# Antibody variants against murein peptide ligase

The target is murein peptide ligase: MHIHILGICGTFMGSLAILARAKGHKVTGSDANVYPPMSTLLENQGIELIEGYDPQQLEPAPDMVIIGNAMTRGNPCVEAVLEKGLPYTSGHNVT

The starting antibody Fv, numbered sequentially along each chain: VH: EVQLVQSGAEVKKPGESLKISCKGSGYSFTHNPIGWVRQMPGKGLEWMGYISFRGGRTRYSEKFKVQVTISADKSISTAYLQWSSLKASDTAMYYCARRPPPVRPGTPYAVWGQGTLVTVSS VL: DIVMTQTPLSLSVTPGQPASISCRSSQSLTYTFGKSELHWYLQKPGQSPQLLIYEASNRASGVPDRFSGSGSGTDFTLKISRVEAEDVGVYYCMQDYDLLLTFGQGTKVEIK

The two are predicted to dock like this:
């Protein structure tokens, strides 16, 4: 499965990403601020990171989008998920 | 149109320092990491590492981690590859590369600079 | 590091004939119910590398349909259905599965 995480560099979302990767899924994600130590931890697990929220990162569509709890309406990727009807959930619902 | 233009060929002696450049133009340069690839004469391609401009974040192949420094100047859309003390074994072609815009998960390097030939001989 | 092994290392091909290049990885490059992080590049003489195939089987923009890729797991193949003079150069497989990119040794394709 391809899982894409918006707000991936938060402590909770980062931990969730590592768990999903360990289960053999493709895990990618984006954040407004991608920097150490979280960015190093995620990349060492083979998790691709995208800086910023250009909605083109959602093409081709992932199998699931996980929207971080701090993400809000108006974010270009959040709006694209809703407009395109992509499968999504919050990180709270995934564990 | 996204382009990567590299600095010109270099002829150096062992022990000298060197900094070569890769200047990007076109689509938003600062959203896309720049990678560096070495090709020794008559040999294959070797990935060296990359830099992201937004955070200045670098990642290196273990082979190159202590041999080179990757840096960038966001204000002029330029990435750099630097040696503090060149060796004859650093003689190679050096390419910069990036993913095509817009950056999408699963897209590999598709935009390449023209290469910079570095020759290190006494 | 993930080791990429190409065979053959050299091909001499009559124009119009097919060519096939194998790439084997030291570990699986394929996600569970997912795609493979295996890509193919061509470096023509005196030129920078150019992307041919991404994710094992997708042709990059502008790449002729005589190029096709296949495979999964640890075994991947690039095929050229009819080799043309412009296809000469060195072909590389590359993986970015663990984000520590590695290339195969290269396969030199020549016209005989």
């Amino acid at each position: 499965m391809h899982i894409h995480i918006l707000g991936i560099c938060g402590t909770f979302m980062g931990s969730l990403a590592i768990l999903a990767r360990a289960k053999g899924h493709k895990v990618t994600g984006s954040d407004a601020n991608v920097y150490p130590p979280m960015s190093t931890l995620l990349e060492n697990q083979g998790i691709e990171l995208i800086e910023g929220y250009d909605p083109q990162q959602l093409e081709p569509a992932p199998d699931m989008v996980i929207i971080g709890n701090a993400m809000t309406r108006g974010n270009p990727c959040v709006e694209a998920v809703l407009e395109k009807g992509l499968p999504y959930t919050s990180g709270h619902n995934v564990t | 149109e996204v382009q990567l233009v590299q600095s010109g060929a270099e002829v150096k002696k062992p022990g000298e320092s060197l900094k070569i450049s890769c200047k990007g133009s076109g689509y938003s340069f600062t959203h896309n990491p720049i990678g560096w690839v070495r090709q020794m004469p008559g040999k294959g391609l070797e990935w060296m590492g990359y830099i992201s401009f937004r955070g200045g974040r670098t990642r290196y192949s273990e082979k190159f981690k202590v041999q080179v420094t990757i840096s960038a100047d966001k204000s002029i859309s330029t990435a750099y590859l630097q040696w503090s003390s060149l060796k004859a074994s650093d003689t190679a072609m050096y390419y910069c590369a990036r993913r095509p815009p817009p950056v999408r998960p699963g897209t590999p390097y598709a935009v390449w600079g023209q290469g910079t030939l570095v020759t290190v001989s006494s | 590091d993930i080791v990429m092994t190409q065979t053959p290392l050299s091909l001499s091909v009559t124009p119009g004939q097919p060519a096939s290049i194998s790439c084997r990885s030291s570990q699986s490059l394929t996600y569970t119910f997912g795609k493979s992080e295996l890509h193919w590049y061509l470096q023509k003489p005196g030129q920078s590398p150019q992307l041919l195939i991404y994710e094992a089987s997708n042709r990059a923009s502008g790449v002729p349909d005589r190029f096709s890729g296949s495979g999964s797991g640890t075994d991947f193949t690039l095929k050229i259905s009819r080799v043309e003079a412009e296809d000469v150069g060195v072909y590389y497989c590359m993986q970015d599965y663990d984000l520590l990119l590695t290339f195969g040794q290269g396969t030199k394709v020549e016209i005989k």

Every structure and outcome here is computed from predicted complexes, and none is measured.

## Step 1: heavy-chain S52R and R59I

The starting design is our first reference. Its heavy-chain S52 hydrogen-bonds to target E51, and heavy-chain R59 to target N44 and the E43 backbone. By the model's reckoning, the S52R/R59I variant is a weaker binder, so the reference stands. The variant cannot be placed reliably. Isoleucine's inability to form those hydrogen bonds may matter, but either mutation could be responsible.

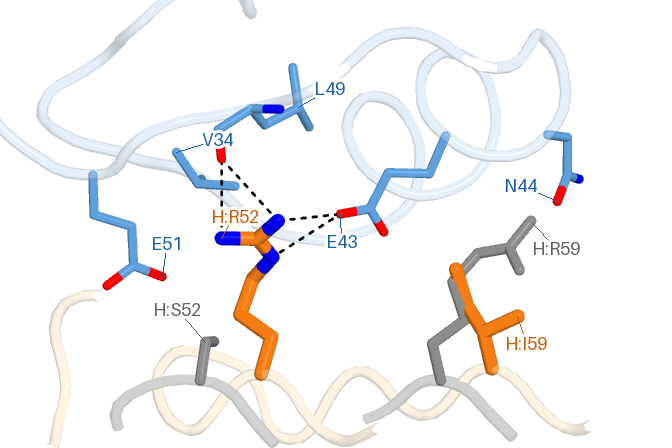
Heavy-chain S52R and R59I near target E43, N44 and E51, with old side chains gray, new ones orange and target residues blue. Here and below, any dashes link polar atoms that lie close in one sampled model; the text counts only contacts that most of the models share.

## Step 2: heavy-chain Y50G and light-chain Y31E

Heavy-chain Y50 hydrogen-bonds to target E43, while light-chain Y31 rests against target R21, H25 and K26. Should Y50G and Y31E be adopted, the target is predicted to be held far more weakly. No dependable pose emerges; removing two aromatic rings plausibly strips support from both chains.

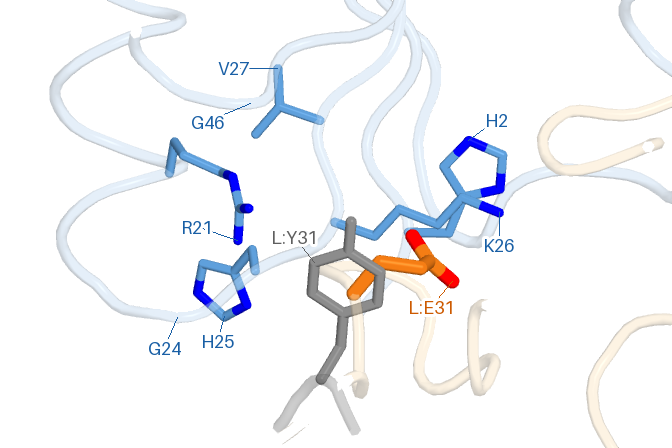
Light-chain Y31E, overlaid on the earlier pose, near target R21, H25 and K26.

## Step 3: heavy-chain R59H and G106E

Heavy-chain R59 contacts target E43 and N44, and the backbone of heavy-chain G106 hydrogen-bonds to target E48. One would expect the R59H/G106E variant to bind more weakly than the reference. Its placement is uncertain, but histidine may lack arginine's reach, and the added glutamate may repel target E48.

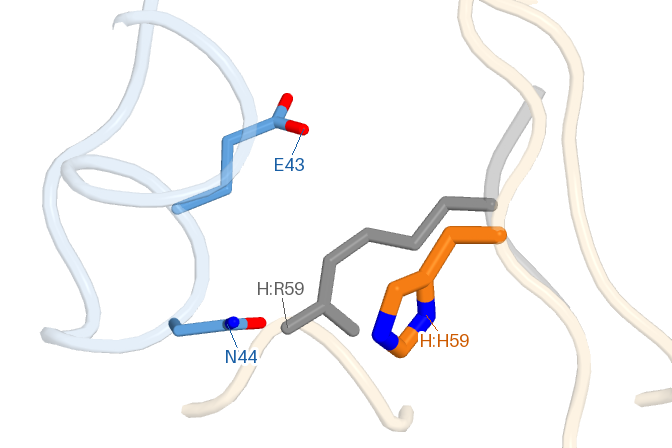
Heavy-chain R59H, overlaid on the earlier pose, beside target E43 and N44.

## Step 4: heavy-chain Y27Q and light-chain Y31N

Heavy-chain Y27 only grazes target D54, whereas light-chain Y31 lies against target R21, H25 and K26. With Y27Q and Y31N, predicted binding goes down sharply. The model settles on no clear arrangement. Light-chain Y31 has more contact to lose, making it the likelier cause.

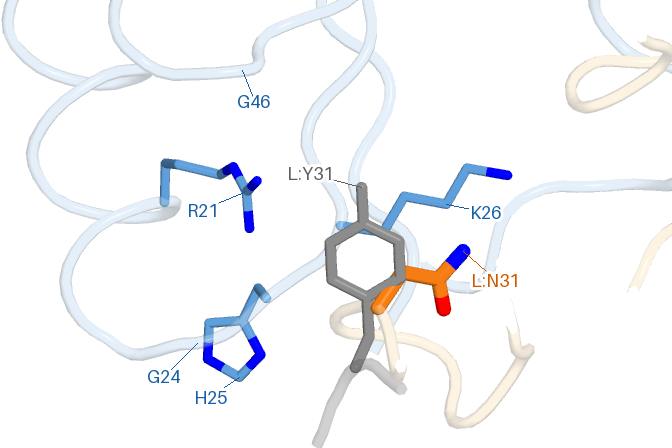
Light-chain Y31N, overlaid on the earlier pose, near target R21, H25 and K26.

## Step 5: heavy-chain R54N and light-chain F33D

Heavy-chain R54, in CDR-H2, meets target E51 through packing and a backbone hydrogen bond; light-chain F33 brushes target M1. If R54N and F33D are introduced, the computed verdict for binding is improvement, and this variant becomes the reference.

Heavy-chain N54 still touches target E51, and light-chain D33 settles against target M1, despite the like charge of target D63 nearby. Light-chain Y31 and T32 gain hydrogen bonds to target R21 and H25, respectively, while some heavy-chain contacts disappear, including S52's bond to target E51. Better light-chain seating may explain the gain, though neither mutation can be credited alone.

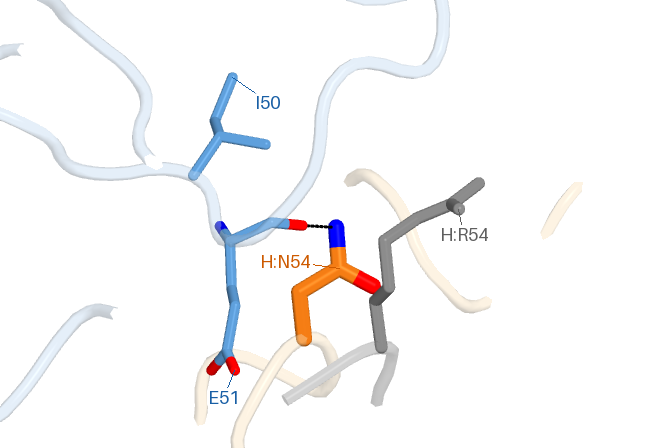
Heavy-chain R54N beside target I50 and E51, with the old binder overlaid on the new pose.

## Step 6: light-chain T32R

Light-chain T32, in CDR-L1, pairs backbone to backbone with target G24 and hydrogen-bonds to target H25. The model rates T32R a weaker binder than the reference. Arginine keeps the G24 contacts but loses the H25 bond, suggesting that threonine's short, hydroxyl-bearing side chain suits this target loop better.

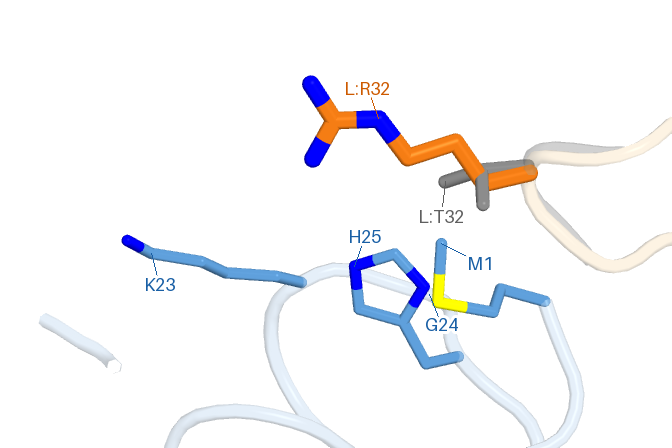
Light-chain T32R beside target G24 and H25.

## Step 7: heavy-chain Y50S and N54Y

Heavy-chain Y50 now only skims target E43, and heavy-chain N54 sits against target E51. Should Y50S and N54Y be adopted, the modelled hold on the target is much weaker. No trustworthy contacts are available to explain this; serine might leave a gap, or the new tyrosine might crowd its neighbours.

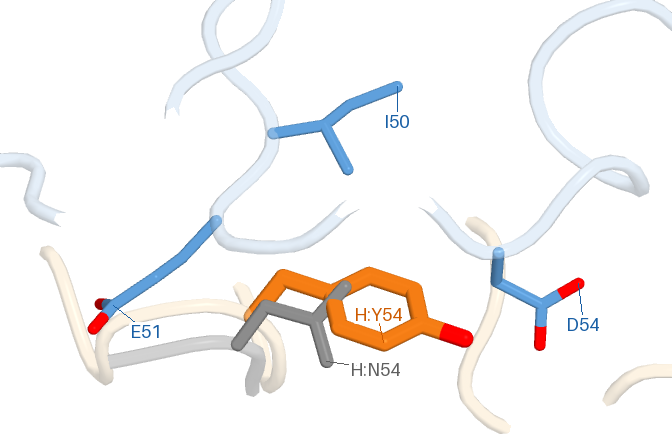
Heavy-chain N54Y, overlaid on the earlier pose, near target I50, E51 and D54.

## Step 8: heavy-chain R57V

Heavy-chain R57, in CDR-H2, leans on target V34 and forms a salt bridge with E43 in a target helix. One would expect R57V to bind less tightly than the reference. Valine makes only glancing contact with target V34, P36, S39 and E43, so the loss probably reflects missing reach and positive charge.

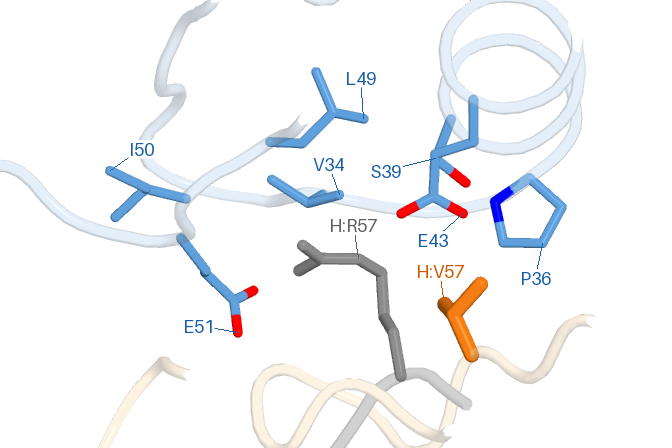
Heavy-chain R57V near target V34, P36, S39 and E43.

## Step 9: light-chain Y97N

Light-chain Y97, in CDR-L3, lies against target R21 and hydrogen-bonds to it through its own backbone. What happens to predicted binding with Y97N is that it falls steeply. The pose is unresolved. Asparagine offers the same backbone groups, so the ring's broad packing surface is probably what matters.

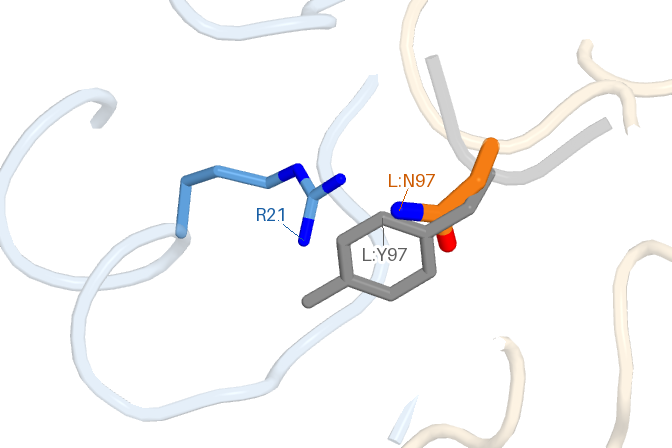
Light-chain Y97N beside target R21.

## Step 10: heavy-chain P105S

Heavy-chain P105, in CDR-H3, has no consistent target contact in the current reference. If P105S is introduced, the predicted verdict for binding is improvement, and the variant takes over as the reference. Serine merely brushes target P60, so its contacts do not explain the gain. Releasing proline's backbone constraint may let the loop sit more comfortably.

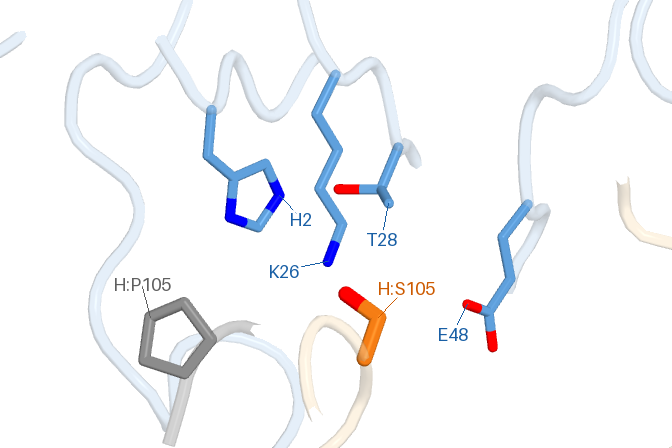
Heavy-chain P105S near target H2, K26, T28 and E48, with the old binder overlaid on the new pose.

## Step 11: heavy-chain N54Y and P102R

Heavy-chain N54 and P102 rest against target E51 and E59, respectively. By the model's reckoning, N54Y/P102R is a far weaker binder than the reference, and its position on the target is unclear. Both variants carrying N54Y fare badly, hinting that bulk is unwelcome there, but neither isolates it.

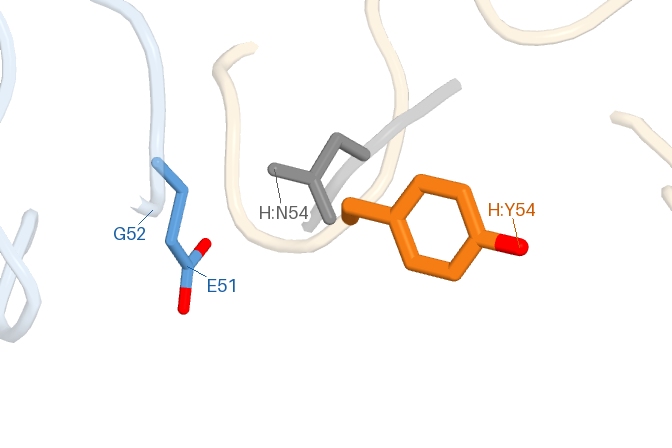
Heavy-chain N54Y, overlaid on the earlier pose, beside target E51 and G52.

## Step 12: heavy-chain S105Y and light-chain L99I

Heavy-chain S105 grazes target P60, while light-chain L99 fits against target E43, G46 and E48. Should S105Y and L99I be adopted, the target is expected to be held more weakly.

The tyrosine reaches target H2 and K26, and heavy-chain R59 gains a salt bridge to target E43, but the isoleucine retains only E43. Lost leucine packing or an awkwardly accommodated tyrosine may outweigh the added contacts.

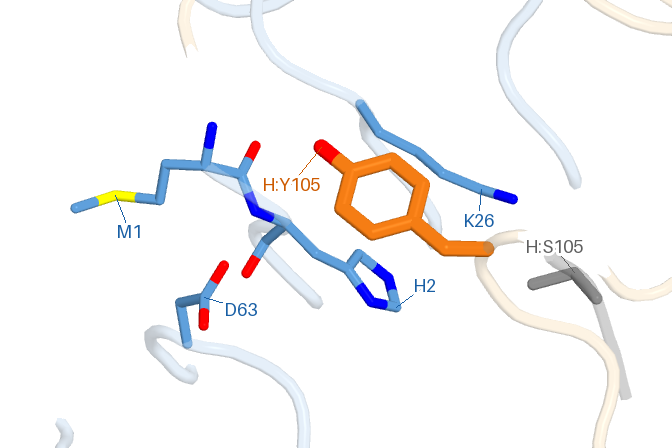
Heavy-chain S105Y near target H2 and K26, with the old binder overlaid on the new pose.

## Step 13: heavy-chain S52Y and R104F

Heavy-chain S52 now lacks a steady partner, and heavy-chain R104 lies against target I50 and Q57. One would expect the S52Y/R104F variant to bind more tightly, and it becomes the reference.

Heavy-chain Y52 touches and hydrogen-bonds to target E48. Heavy-chain F104 covers target H4, T28, E48, I50 and Q57 and makes a backbone hydrogen bond to target K26, although light-chain E37 loses its salt bridge to that lysine. Flat rings plausibly suit this surface, formed largely by strands, but their separate contributions are unknown.

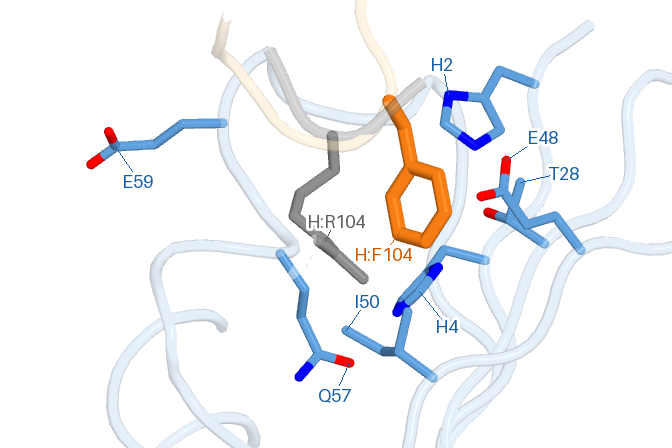
Heavy-chain R104F among target H4, T28, E48, I50 and Q57.

## Step 14: light-chain Y31F

Light-chain Y31 hydrogen-bonds to target R21 and rests on target H25 and K26. With Y31F, computed binding drops sharply. The antibody adopts a different pose, with the phenylalanine against target R73, V78, L82 and Y88. Since only a hydroxyl is removed, its hydrogen bond probably helps anchor the reference's pose.

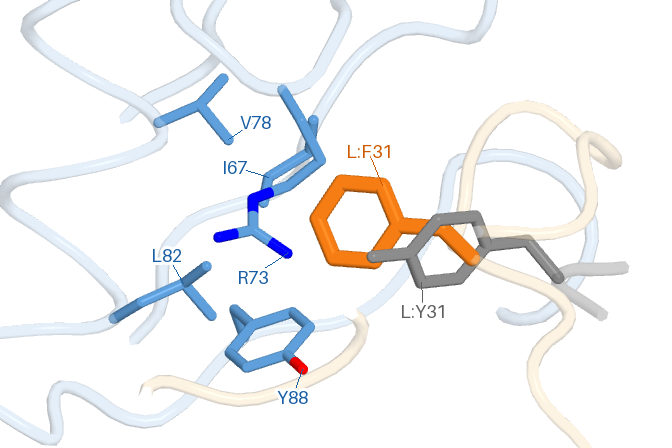
Light-chain Y31F near target R73, V78, L82 and Y88, with the old binder overlaid on the new pose.

## Step 15: heavy-chain R57W

Heavy-chain R57 now touches target V34 and L49, hydrogen-bonds to the L49 backbone and keeps its salt bridge to target E43. If R57W is introduced, the modelled verdict for binding is severe impairment, with no reliable pose. Both valine and tryptophan fall short, suggesting a need for arginine's charge and flexible reach.

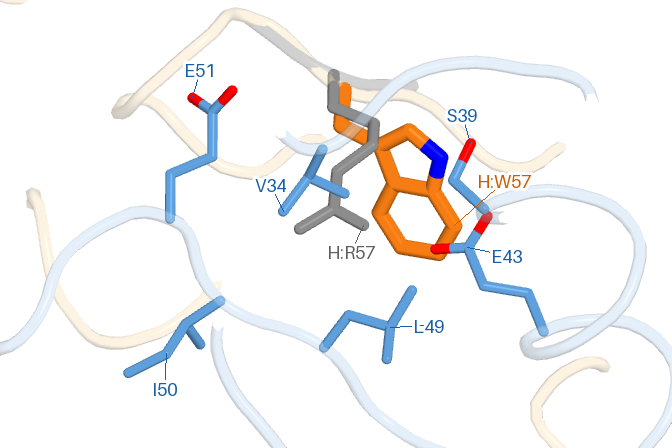
Heavy-chain R57W, overlaid on the earlier pose, near target V34, E43 and L49.

## Step 16: heavy-chain R59S and light-chain Y31E

Heavy-chain R59 lies along target E43 and N44, hydrogen-bonding to the latter; light-chain Y31 engages target R21, H25 and K26. The model judges R59S/Y31E a much weaker binder than the reference.

The serine finds no lasting contact. The glutamate forms a salt bridge with target R21 and still touches K26, but loses H25. Apparently the new charge pair cannot repay what the two mutations remove.

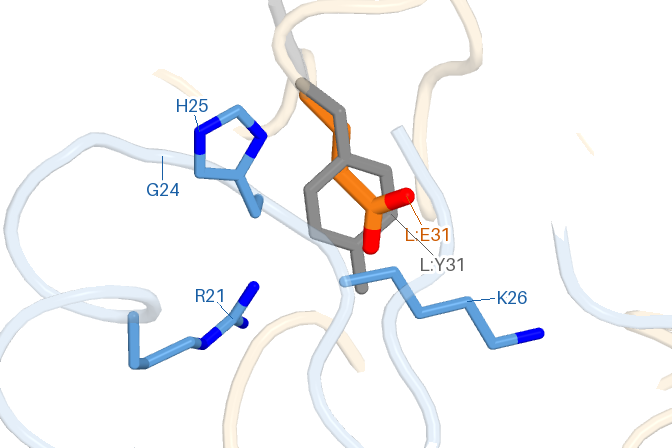
Light-chain Y31E beside target R21, H25 and K26.

## What the predictions favor

The step 13 variant ranks highest in the series, with predicted binding far better than the start's. It carries heavy-chain S52Y, R54N, R104F and P105S, plus light-chain F33D.

Its sequence: VH: EVQLVQSGAEVKKPGESLKISCKGSGYSFTHNPIGWVRQMPGKGLEWMGYIYFNGGRTRYSEKFKVQVTISADKSISTAYLQWSSLKASDTAMYYCARRPPPVFSGTPYAVWGQGTLVTVSS VL: DIVMTQTPLSLSVTPGQPASISCRSSQSLTYTDGKSELHWYLQKPGQSPQLLIYEASNRASGVPDRFSGSGSGTDFTLKISRVEAEDVGVYYCMQDYDLLLTFGQGTKVEIK

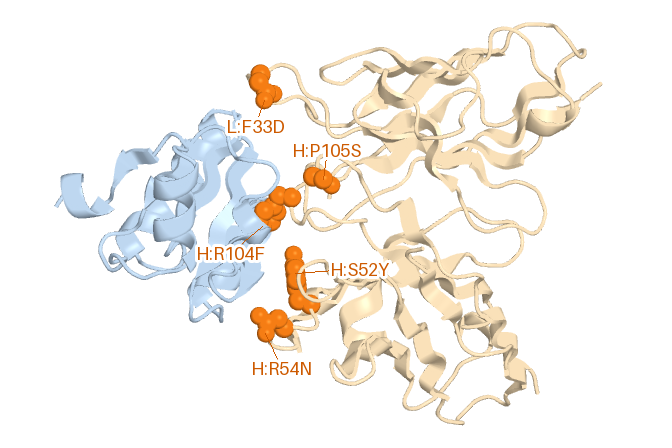
The whole final complex, with the target pale blue, the binder pale orange and side chains that differ from the start as orange spheres.

On the light chain, the predictions favor tyrosines at 31 and 97 around target R21, and threonine at 32 beside target G24 and H25. On the heavy chain, they favor arginine at 57, facing target E43, and serine over proline at 105. Single mutations support each of these preferences.

Paired mutations give more tentative support to heavy-chain Y52 and F104 as aromatic cover around target E48, a compact polar heavy-chain N54 beside target E51, and a long heavy-chain R59 reaching target N44. Light-chain L99 supplies nonpolar packing, and heavy-chain R99, never varied, forms a salt bridge with target E48.

The predictions argue against removing the light-chain Y31 hydroxyl or Y97 ring, lengthening light-chain T32 to arginine, or replacing heavy-chain R57 with a hydrophobic residue. With less certainty, they also disfavor shrinking heavy-chain Y50 or placing tyrosine at heavy-chain 54.